Nanobody design against Megamonas PRTRC system protein E

The target is PRTRC system protein E from Megamonas, possibly a single domain of it. The site combines one face of a helix with neighboring strands and loops, offering both hydrophobic and charged side chains.

Target sequence: MSNVTINKIKYQESSGKLTIEYMRTNENKKPSYHTSIFNDEPAPEFFTALKNLTKPTLNILGLGALLIKRIKPYAVSFKYAEDKTMSAVISSMFYVPSADREIVVNTPLMKCPSDEVEASQAGFFNQEAVDALWAFEQEARKYLDGKRNQISLFGEDTEAETTANDVSVVDVPKPNNVVQMPTVAQ

Starting binder, a 122-residue nanobody: EVQLLESGGGEVQPGGSLRLSCAASGSTLRLYPTSWYRQAPGKQREWVSTILSLGTTFYAESVKGRFTISRDNAKNTLYLQMSSLRAEDTAVYYCARGRPFSGPSSDEYMYWGQGTLVTVKP

This is the structural model for those sequences.
Amino acid sequence: MSNVTINKIKYQESSGKLTIEYMRTNENKKPSYHTSIFNDEPAPEFFTALKNLTKPTLNILGLGALLIKRIKPYAVSFKYAEDKTMSAVISSMFYVPSADREIVVNTPLMKCPSDEVEASQAGFFNQEAVDALWAFEQEARKYLDGKRNQISLFGEDTEAETTANDVSVVDVPKPNNVVQMPTVAQ
Amino acid sequence: EVQLLESGGGEVQPGGSLRLSCAASGSTLRLYPTSWYRQAPGKQREWVSTILSLGTTFYAESVKGRFTISRDNAKNTLYLQMSSLRAEDTAVYYCARGRPFSGPSSDEYMYWGQGTLVTVKP
């Protein structure tokens, strides 16, 4: 299978669109670069991983914990050095109450610590941020591999085309009393 | 020099349990993402489970609910507790250490053990 390096993950809540920028490399060593925009809703684990970037982002920006409800991470841009050290920028929407508007705030470009650099040094992610970024990048990778918001082990996500604006799983109305035998749970 | 040594493999009946261990020297496992992989005969190496530096765990769907990854920091040892074993779990199991604080999708600088064979009799 192709090796994939993810360079950017961006989720636009207003449109429900997920953008992933990535590079594929195969055995022939010729990379291909992709920017893909997806409409299918990510699995709940993706959103949990994205939300878990909130506390690291507040910490990096030096913002107080009381602002946690005003800041919403929505994107990460990754950069890899020649020695494969990861750096990243976390982008968030920040709500400004006096303007009743959101503005974009970005962290500085922060580096992942190496074997030789402690996680606490200035300019470097701490362990909480690294673990959160790891989990978020994994959810995007799973999405590229086909993972989506799924409703059960017993069937595909039955989308409600008429109610695509909510997260409820479409249950096809059955007019009879025949109960589908529950199949294997998770 | 980082060295990883797996142990605990063997033969087991279907439905049985085994605990794999991976003793590390030359590296403190707690500071890194550490993982179990497995390779069945004639197949590609497959990711099984990862534990992150702060203890968050992840599992492949095929093993969720049956396998538990853990780490004993005092012994610098990674474990894989396997239960409800099936024939398809037969493989050589490898432990691996990731790079410190690197992205989980990078295919760089993972240190690997020699592997321990798990055989689940049909």

Numbering runs sequentially along each chain and follows no antibody scheme. All structures and changes in binding here are computed, not measured. Each step modifies the best design so far, called the parent, and replacements are always in the binder.

1. P100->G/S106->Y changes CDR3 of the starting design, which has no reliable pose to read contacts from. The predicted affinity class for this pair is improved, and it becomes the parent. Y106 hydrogen-bonds to target T5 and packs against T5 and K84, while G100 grazes target C112. The new ring, a freer backbone or both may help the loop settle.

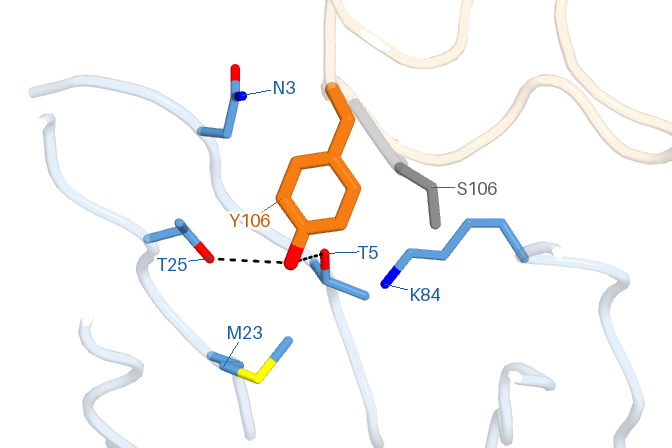
S106->Y near target T5 and K84, with the old binder laid onto the new pose, the old side chain gray, the new one orange and target residues blue. Throughout, dashed lines are the polar contacts of just the one model drawn; the text follows the consensus of the predictions, so the two can differ.

2. T50->W/P104->E/Y106->W alters that tyrosine, a CDR2 threonine resting on target W134, and a proline brushing target E137 and R141. Due to these replacements, the predicted interaction is severely undermined, and the parent stays. No dependable pose remains, so crowding of target W134 by the much larger W50 is only a guess.

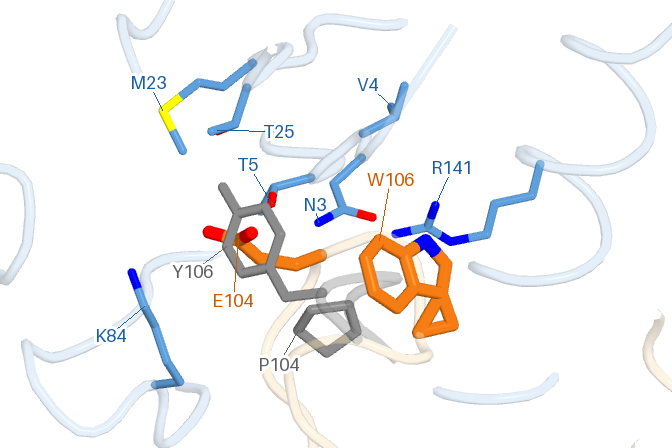
Y106->W/P104->E near target T5, K84 and R141, with the variant laid onto the parent's pose.

3. L54->K/R99->D replaces a CDR2 leucine lying against target Q127, E128 and D131, and a CDR3 arginine against target K84. If the pair is introduced, binding is expected to weaken sharply, so it is dropped. The charges look complementary on paper, yet the binder finds no convincing placement. Lost packing may outweigh any attraction.

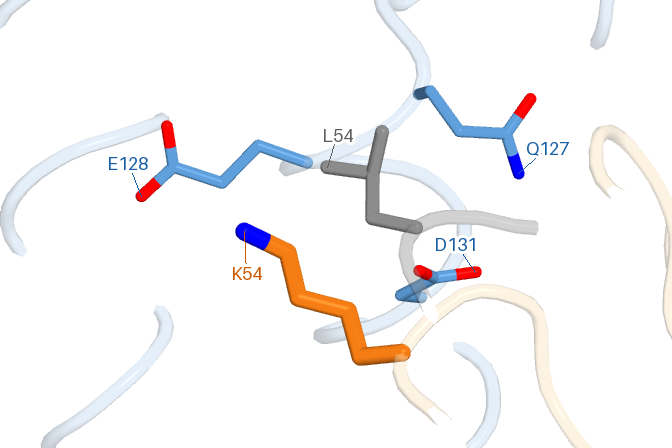
L54->K beside target Q127, E128 and D131.

4. S53->R/Y106->D changes a CDR2 serine hydrogen-bonded to target Q127 and D131, plus the tyrosine on target T5 and K84. Looking at this pair, the computed verdict is strongly unfavorable, and the parent stands. The pose becomes uncertain. Arginine may be too long for the serine's niche, and aspartate cannot supply a ring's packing.

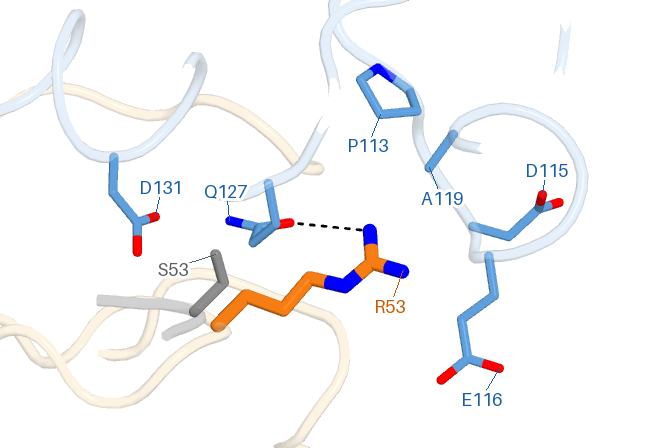
S53->R with target D115, Q127 and D131.

5. Y32->F/P104->A removes the hydroxyl from a CDR1 tyrosine hydrogen-bonded to target D115, and swaps the proline near target E137 and R141. The verdict is improved predicted binding, and both carry forward. F32 packs against target S114 and D115, while A104 stays in light contact. Binder R30 and P33 gain contacts with target Q127 and V130, respectively, although S53 loses its bond to target Q127 and L54 its packing on target D131. CDR1 may now sit better.

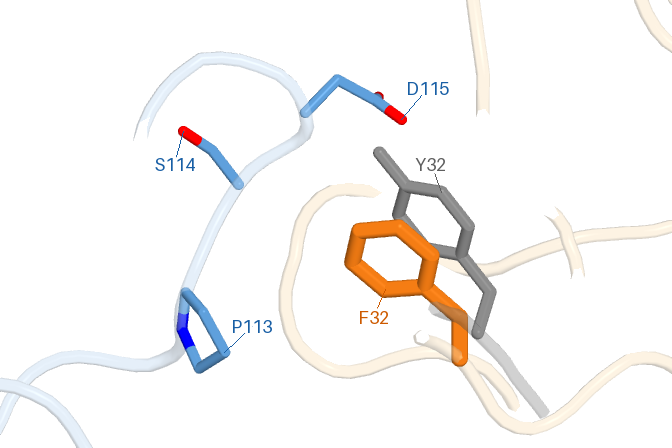
Y32->F beside target P113, S114 and D115.

6. S27->R/A104->Y/S105->T enlarges a CDR1 serine hydrogen-bonded to target D115 and two CDR3 residues skimming target R141. With these, the modelled binder holds the target far less firmly, and the parent is retained. R27 forms salt bridges to target D115 and E116, and Y104 reaches target Y80. However, the pose shifts and binder T28, R30 and P33 lose contacts, suggesting that the new interactions cost CDR1 its fit.

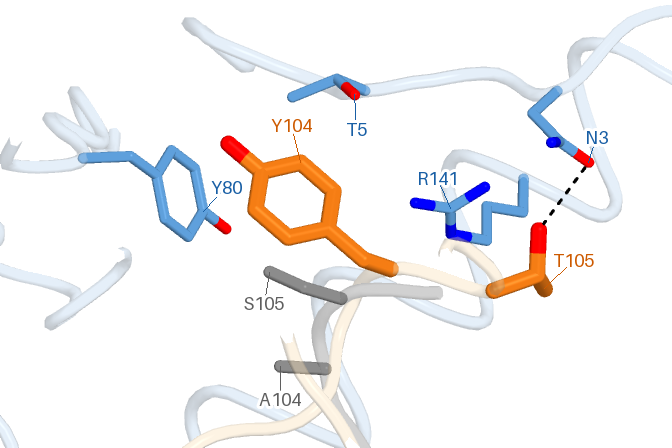
A104->Y/S105->T near target N3, Y80 and R141, with the old binder laid onto the new pose.

7. S53->R/E108->G/Y109->V changes the serine bonded to target D131, a CDR3 glutamate grazing target K29 and K84, and a tyrosine packed on target T5, Y80 and K84. The predicted affinity class is badly compromised, so none is kept. Again a variant containing R53 has no trustworthy pose, which casts suspicion on it, though losing the Y109 ring could also matter.

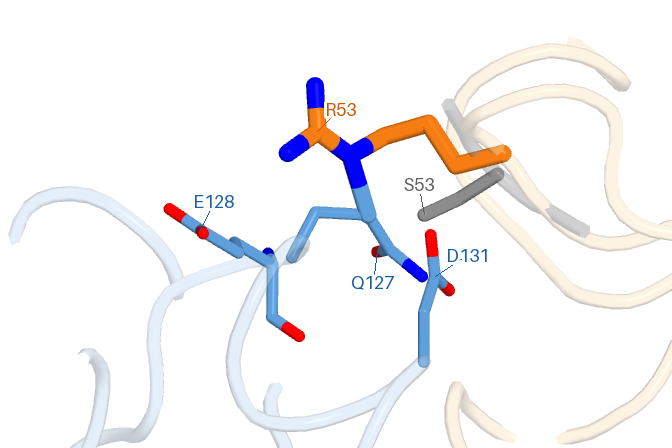
S53->R beside target Q127, E128 and D131.

8. T50->N/Y106->F replaces the threonine on target W134 and a tyrosine that now only brushes target S2. Due to this pair, the computed interaction is greatly undermined, and the parent remains. N50 still meets target W134, and F106 grazes target N3. These contacts do not explain so large a loss.

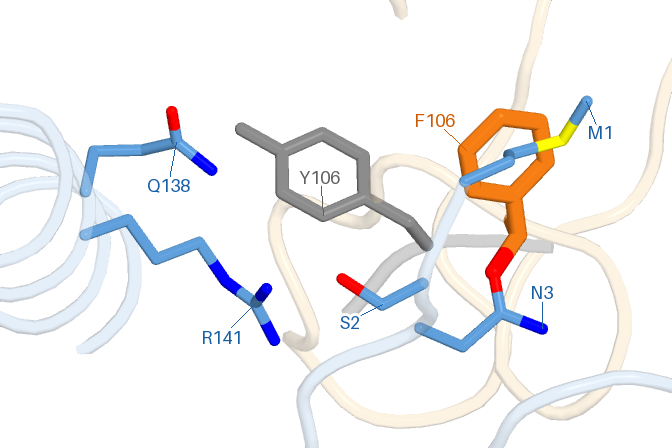
Y106->F near target S2, N3 and R141.

9. R30->S/L31->K/Y106->S changes two CDR1 residues at target Q127, the first bonded through backbone and the second scarcely touching, plus the tyrosine near target S2. If these are introduced, binding is predicted to improve, making this the new parent. S30 keeps the backbone bond, S106 skims target N3, and K31 hydrogen-bonds to the backbone of target S114 and D115. Lysine's reach to that loop is a plausible reason, although its effect is not isolated.

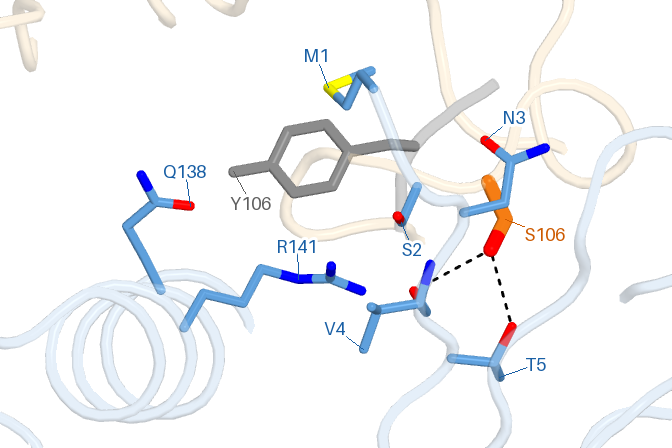
Y106->S near target S2, N3 and T5.

10. K31->N/S106->T shortens that loop-binding lysine and adds a methyl group near target N3. Looking at the pair, the predicted verdict is unfavorable, and it is discarded. N31 bonds to target Q127 instead of the loop, and T106 packs against target N3. Apparently neither repays the lost backbone bonds.

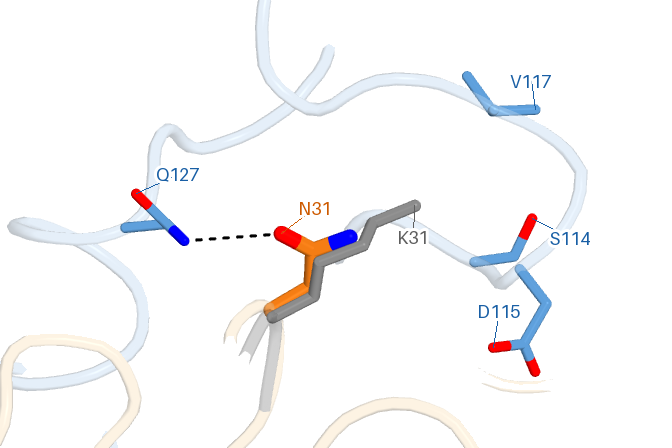
K31->N with target S114, D115 and Q127.

11. F58->Y/R99->V/Y109->F alters the CDR2 ring on target W134, the arginine on target K84, and the ring on target T5, Y80 and K84. The verdict is essentially unchanged predicted binding, so the parent stays. All three keep their packing partners, and G103 gains a backbone bond to target R141. Packing seems to matter more here than the R99 charge or Y109 hydroxyl.

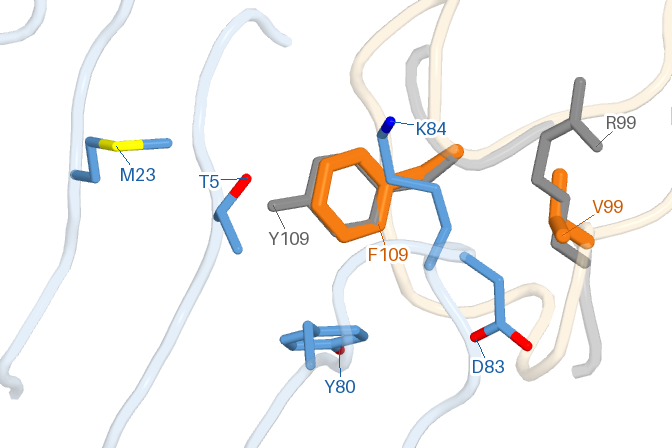
Y109->F/R99->V beside target T5, Y80 and K84.

12. L52->H/L54->Y replaces two CDR2 leucines, the first against target D131 and W134, the second against target Q127 and E128. With these rings, the binder is predicted to hold much less firmly, and both are rejected. No clear pose emerges. This close approach to the helix may suit aliphatic side chains better than polar rings.

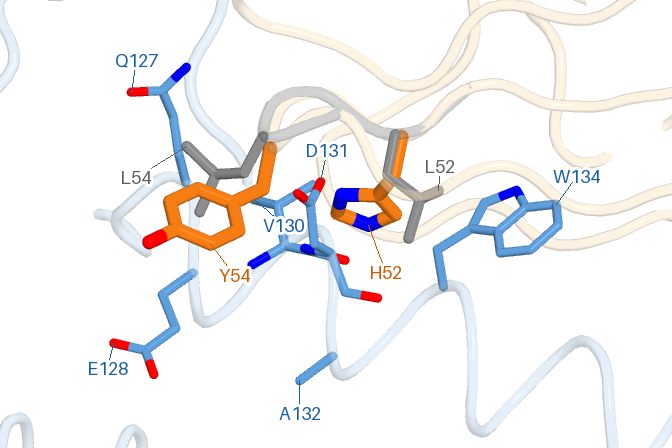
L52->H/L54->Y near target E128, D131 and W134, with the variant laid onto the parent's pose.

13. S53->N/S105->M changes the serine at target D131 and another that now hydrogen-bonds to target R141 and the backbone of target V4. The computed affinity class is compromised, leaving the parent in place. N53 preserves the bonds to target D131, whereas M105 merely brushes target N3. The missing S105 hydroxyl is the likelier cause.

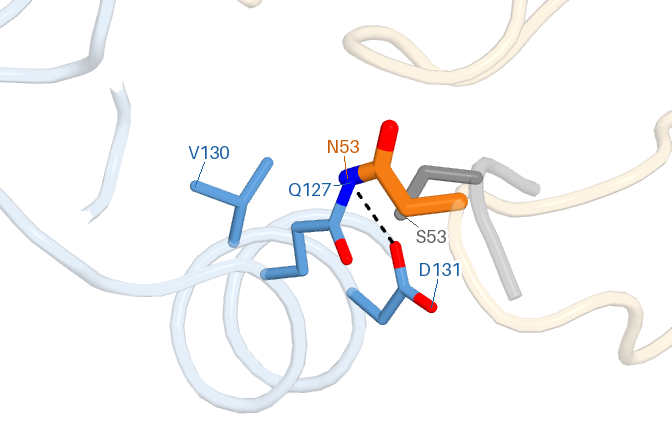
S53->N beside target Q127, V130 and D131.

14. T50->N/S105->E revisits the threonine on target W134 and the serine bridging target V4 and R141. Due to these replacements, the modelled interaction is undermined, and neither is adopted. N50 keeps its contact and G103 gains a backbone bond to target R141, but E105 only grazes target M1 and N3, forming no salt bridge. Losing the serine's bonds may hurt, as may N50, shared with step 8.

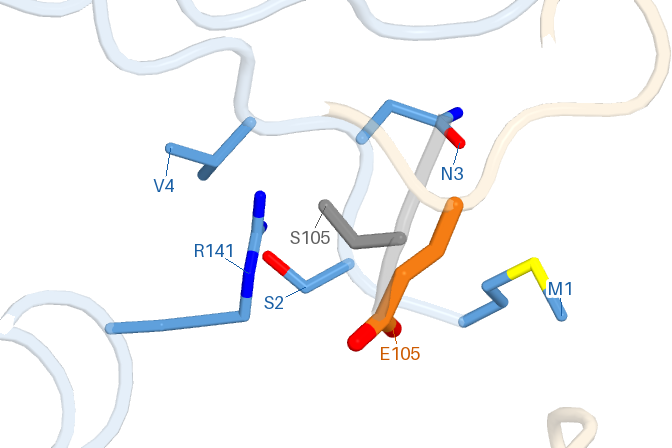
S105->E near target N3, V4 and R141.

15. R99->D/F101->L/A104->S changes the arginine on target K84, the alanine now packed on target R141, and a phenylalanine nestled among target F78, M86, C112, L133, W134 and E137. If these are introduced, binding is expected to weaken, so the parent is kept. L101 stays in the pocket and finds new partners, but leaves target W134 and E137. D99 and S104 make only glancing contacts, and binder E108 loses its salt bridge to target K84. Any of these losses could contribute.

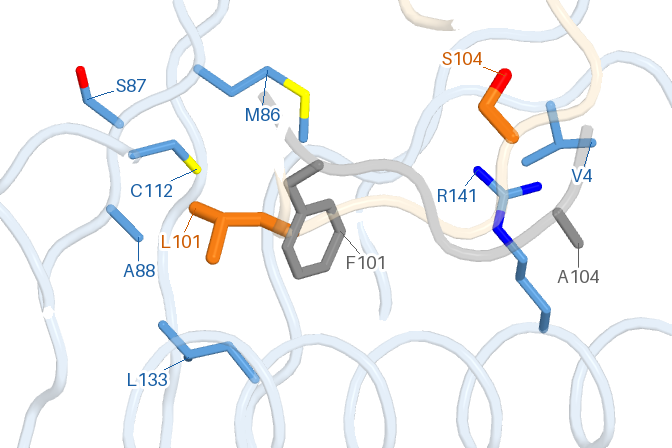
F101->L/A104->S with target M86, C112, L133 and R141.

16. S27->K/D107->N replaces the serine bonded to target D115 and a CDR3 aspartate with no lasting target contact. Looking at this pair, the predicted verdict is unfavorable, and it is set aside. K27 lies against target D115 without the hydrogen bond, while binder S30, P33 and R99 lose contacts. As in step 6, a long basic residue here may unseat CDR1.

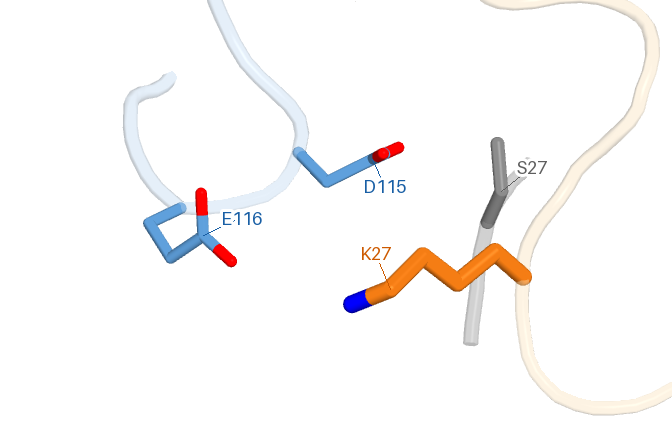
S27->K beside target D115 and E116.

17. L54->Y/G103->F replaces the leucine on target Q127 and E128 and a CDR3 glycine whose backbone bonds to target E137. The verdict is greatly reduced predicted binding, and the parent stands. Y54 no longer packs on target Q127. F103 meets target F78, L133, W134 and E137, while F101 trades target E137 for V130. The two phenylalanines may compete for one pocket, though Y54 is also suspect after step 12.

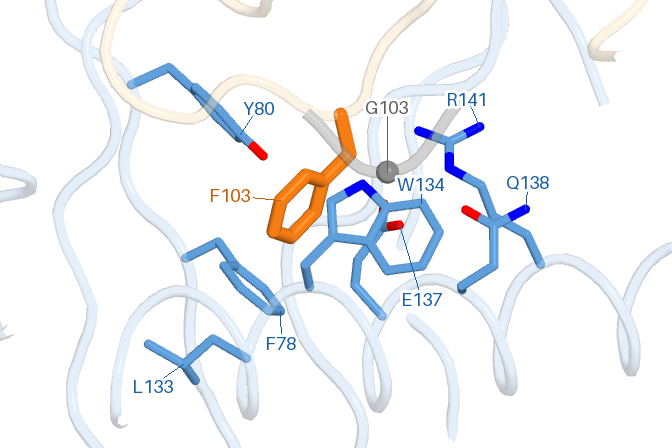
G103->F among target F78, L133, W134 and E137.

The best design comes from step 9 and accumulates steps 1, 5 and 9. Its net change is R30->S/L31->K/Y32->F/P100->G/P104->A, since position 106 returns to serine. It is predicted to bind far better than the start, with moderate confidence in the interface.

Final sequence: EVQLLESGGGEVQPGGSLRLSCAASGSTLSKFPTSWYRQAPGKQREWVSTILSLGTTFYAESVKGRFTISRDNAKNTLYLQMSSLRAEDTAVYYCARGRGFSGASSDEYMYWGQGTLVTVKP

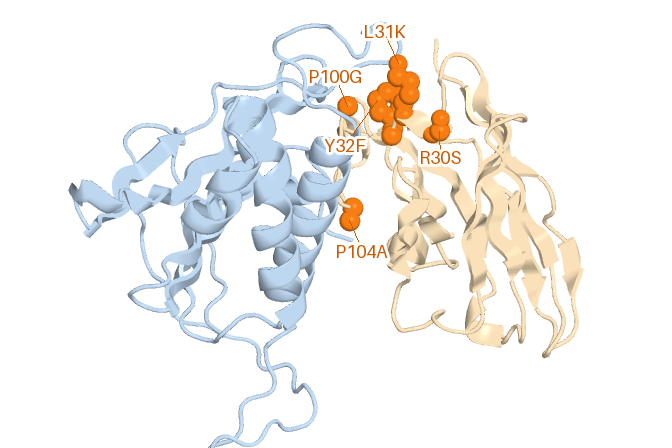
The whole final complex, with the target pale blue, the binder pale orange and side chains that differ from the start as orange spheres.

Because replacements always come in groups, what the target wants at each position is an inference. In CDR1, the predictions favor small S27, long K31 and aromatic F32 at the target's S114 and D115 loop, supported by a salt bridge from CDR3's R97. On the helix, they favor binder P33, T50, L52 and a ring at 58 around target W134, with compact S53 bonding to target D131 and leucine at 54.

In CDR3, they favor F101 in the hydrophobic pocket, small residues at 100, 103 and 104, and the S105 hydroxyl between target V4 and R141. Target K84 is best met by binder E108, a ring at 109 and packing from 99. The predictions argue against extra bulk at binder positions 50, 52 to 54 and 103 to 105, against asparagine at 50, and against adding a charge merely because an opposite one lies nearby.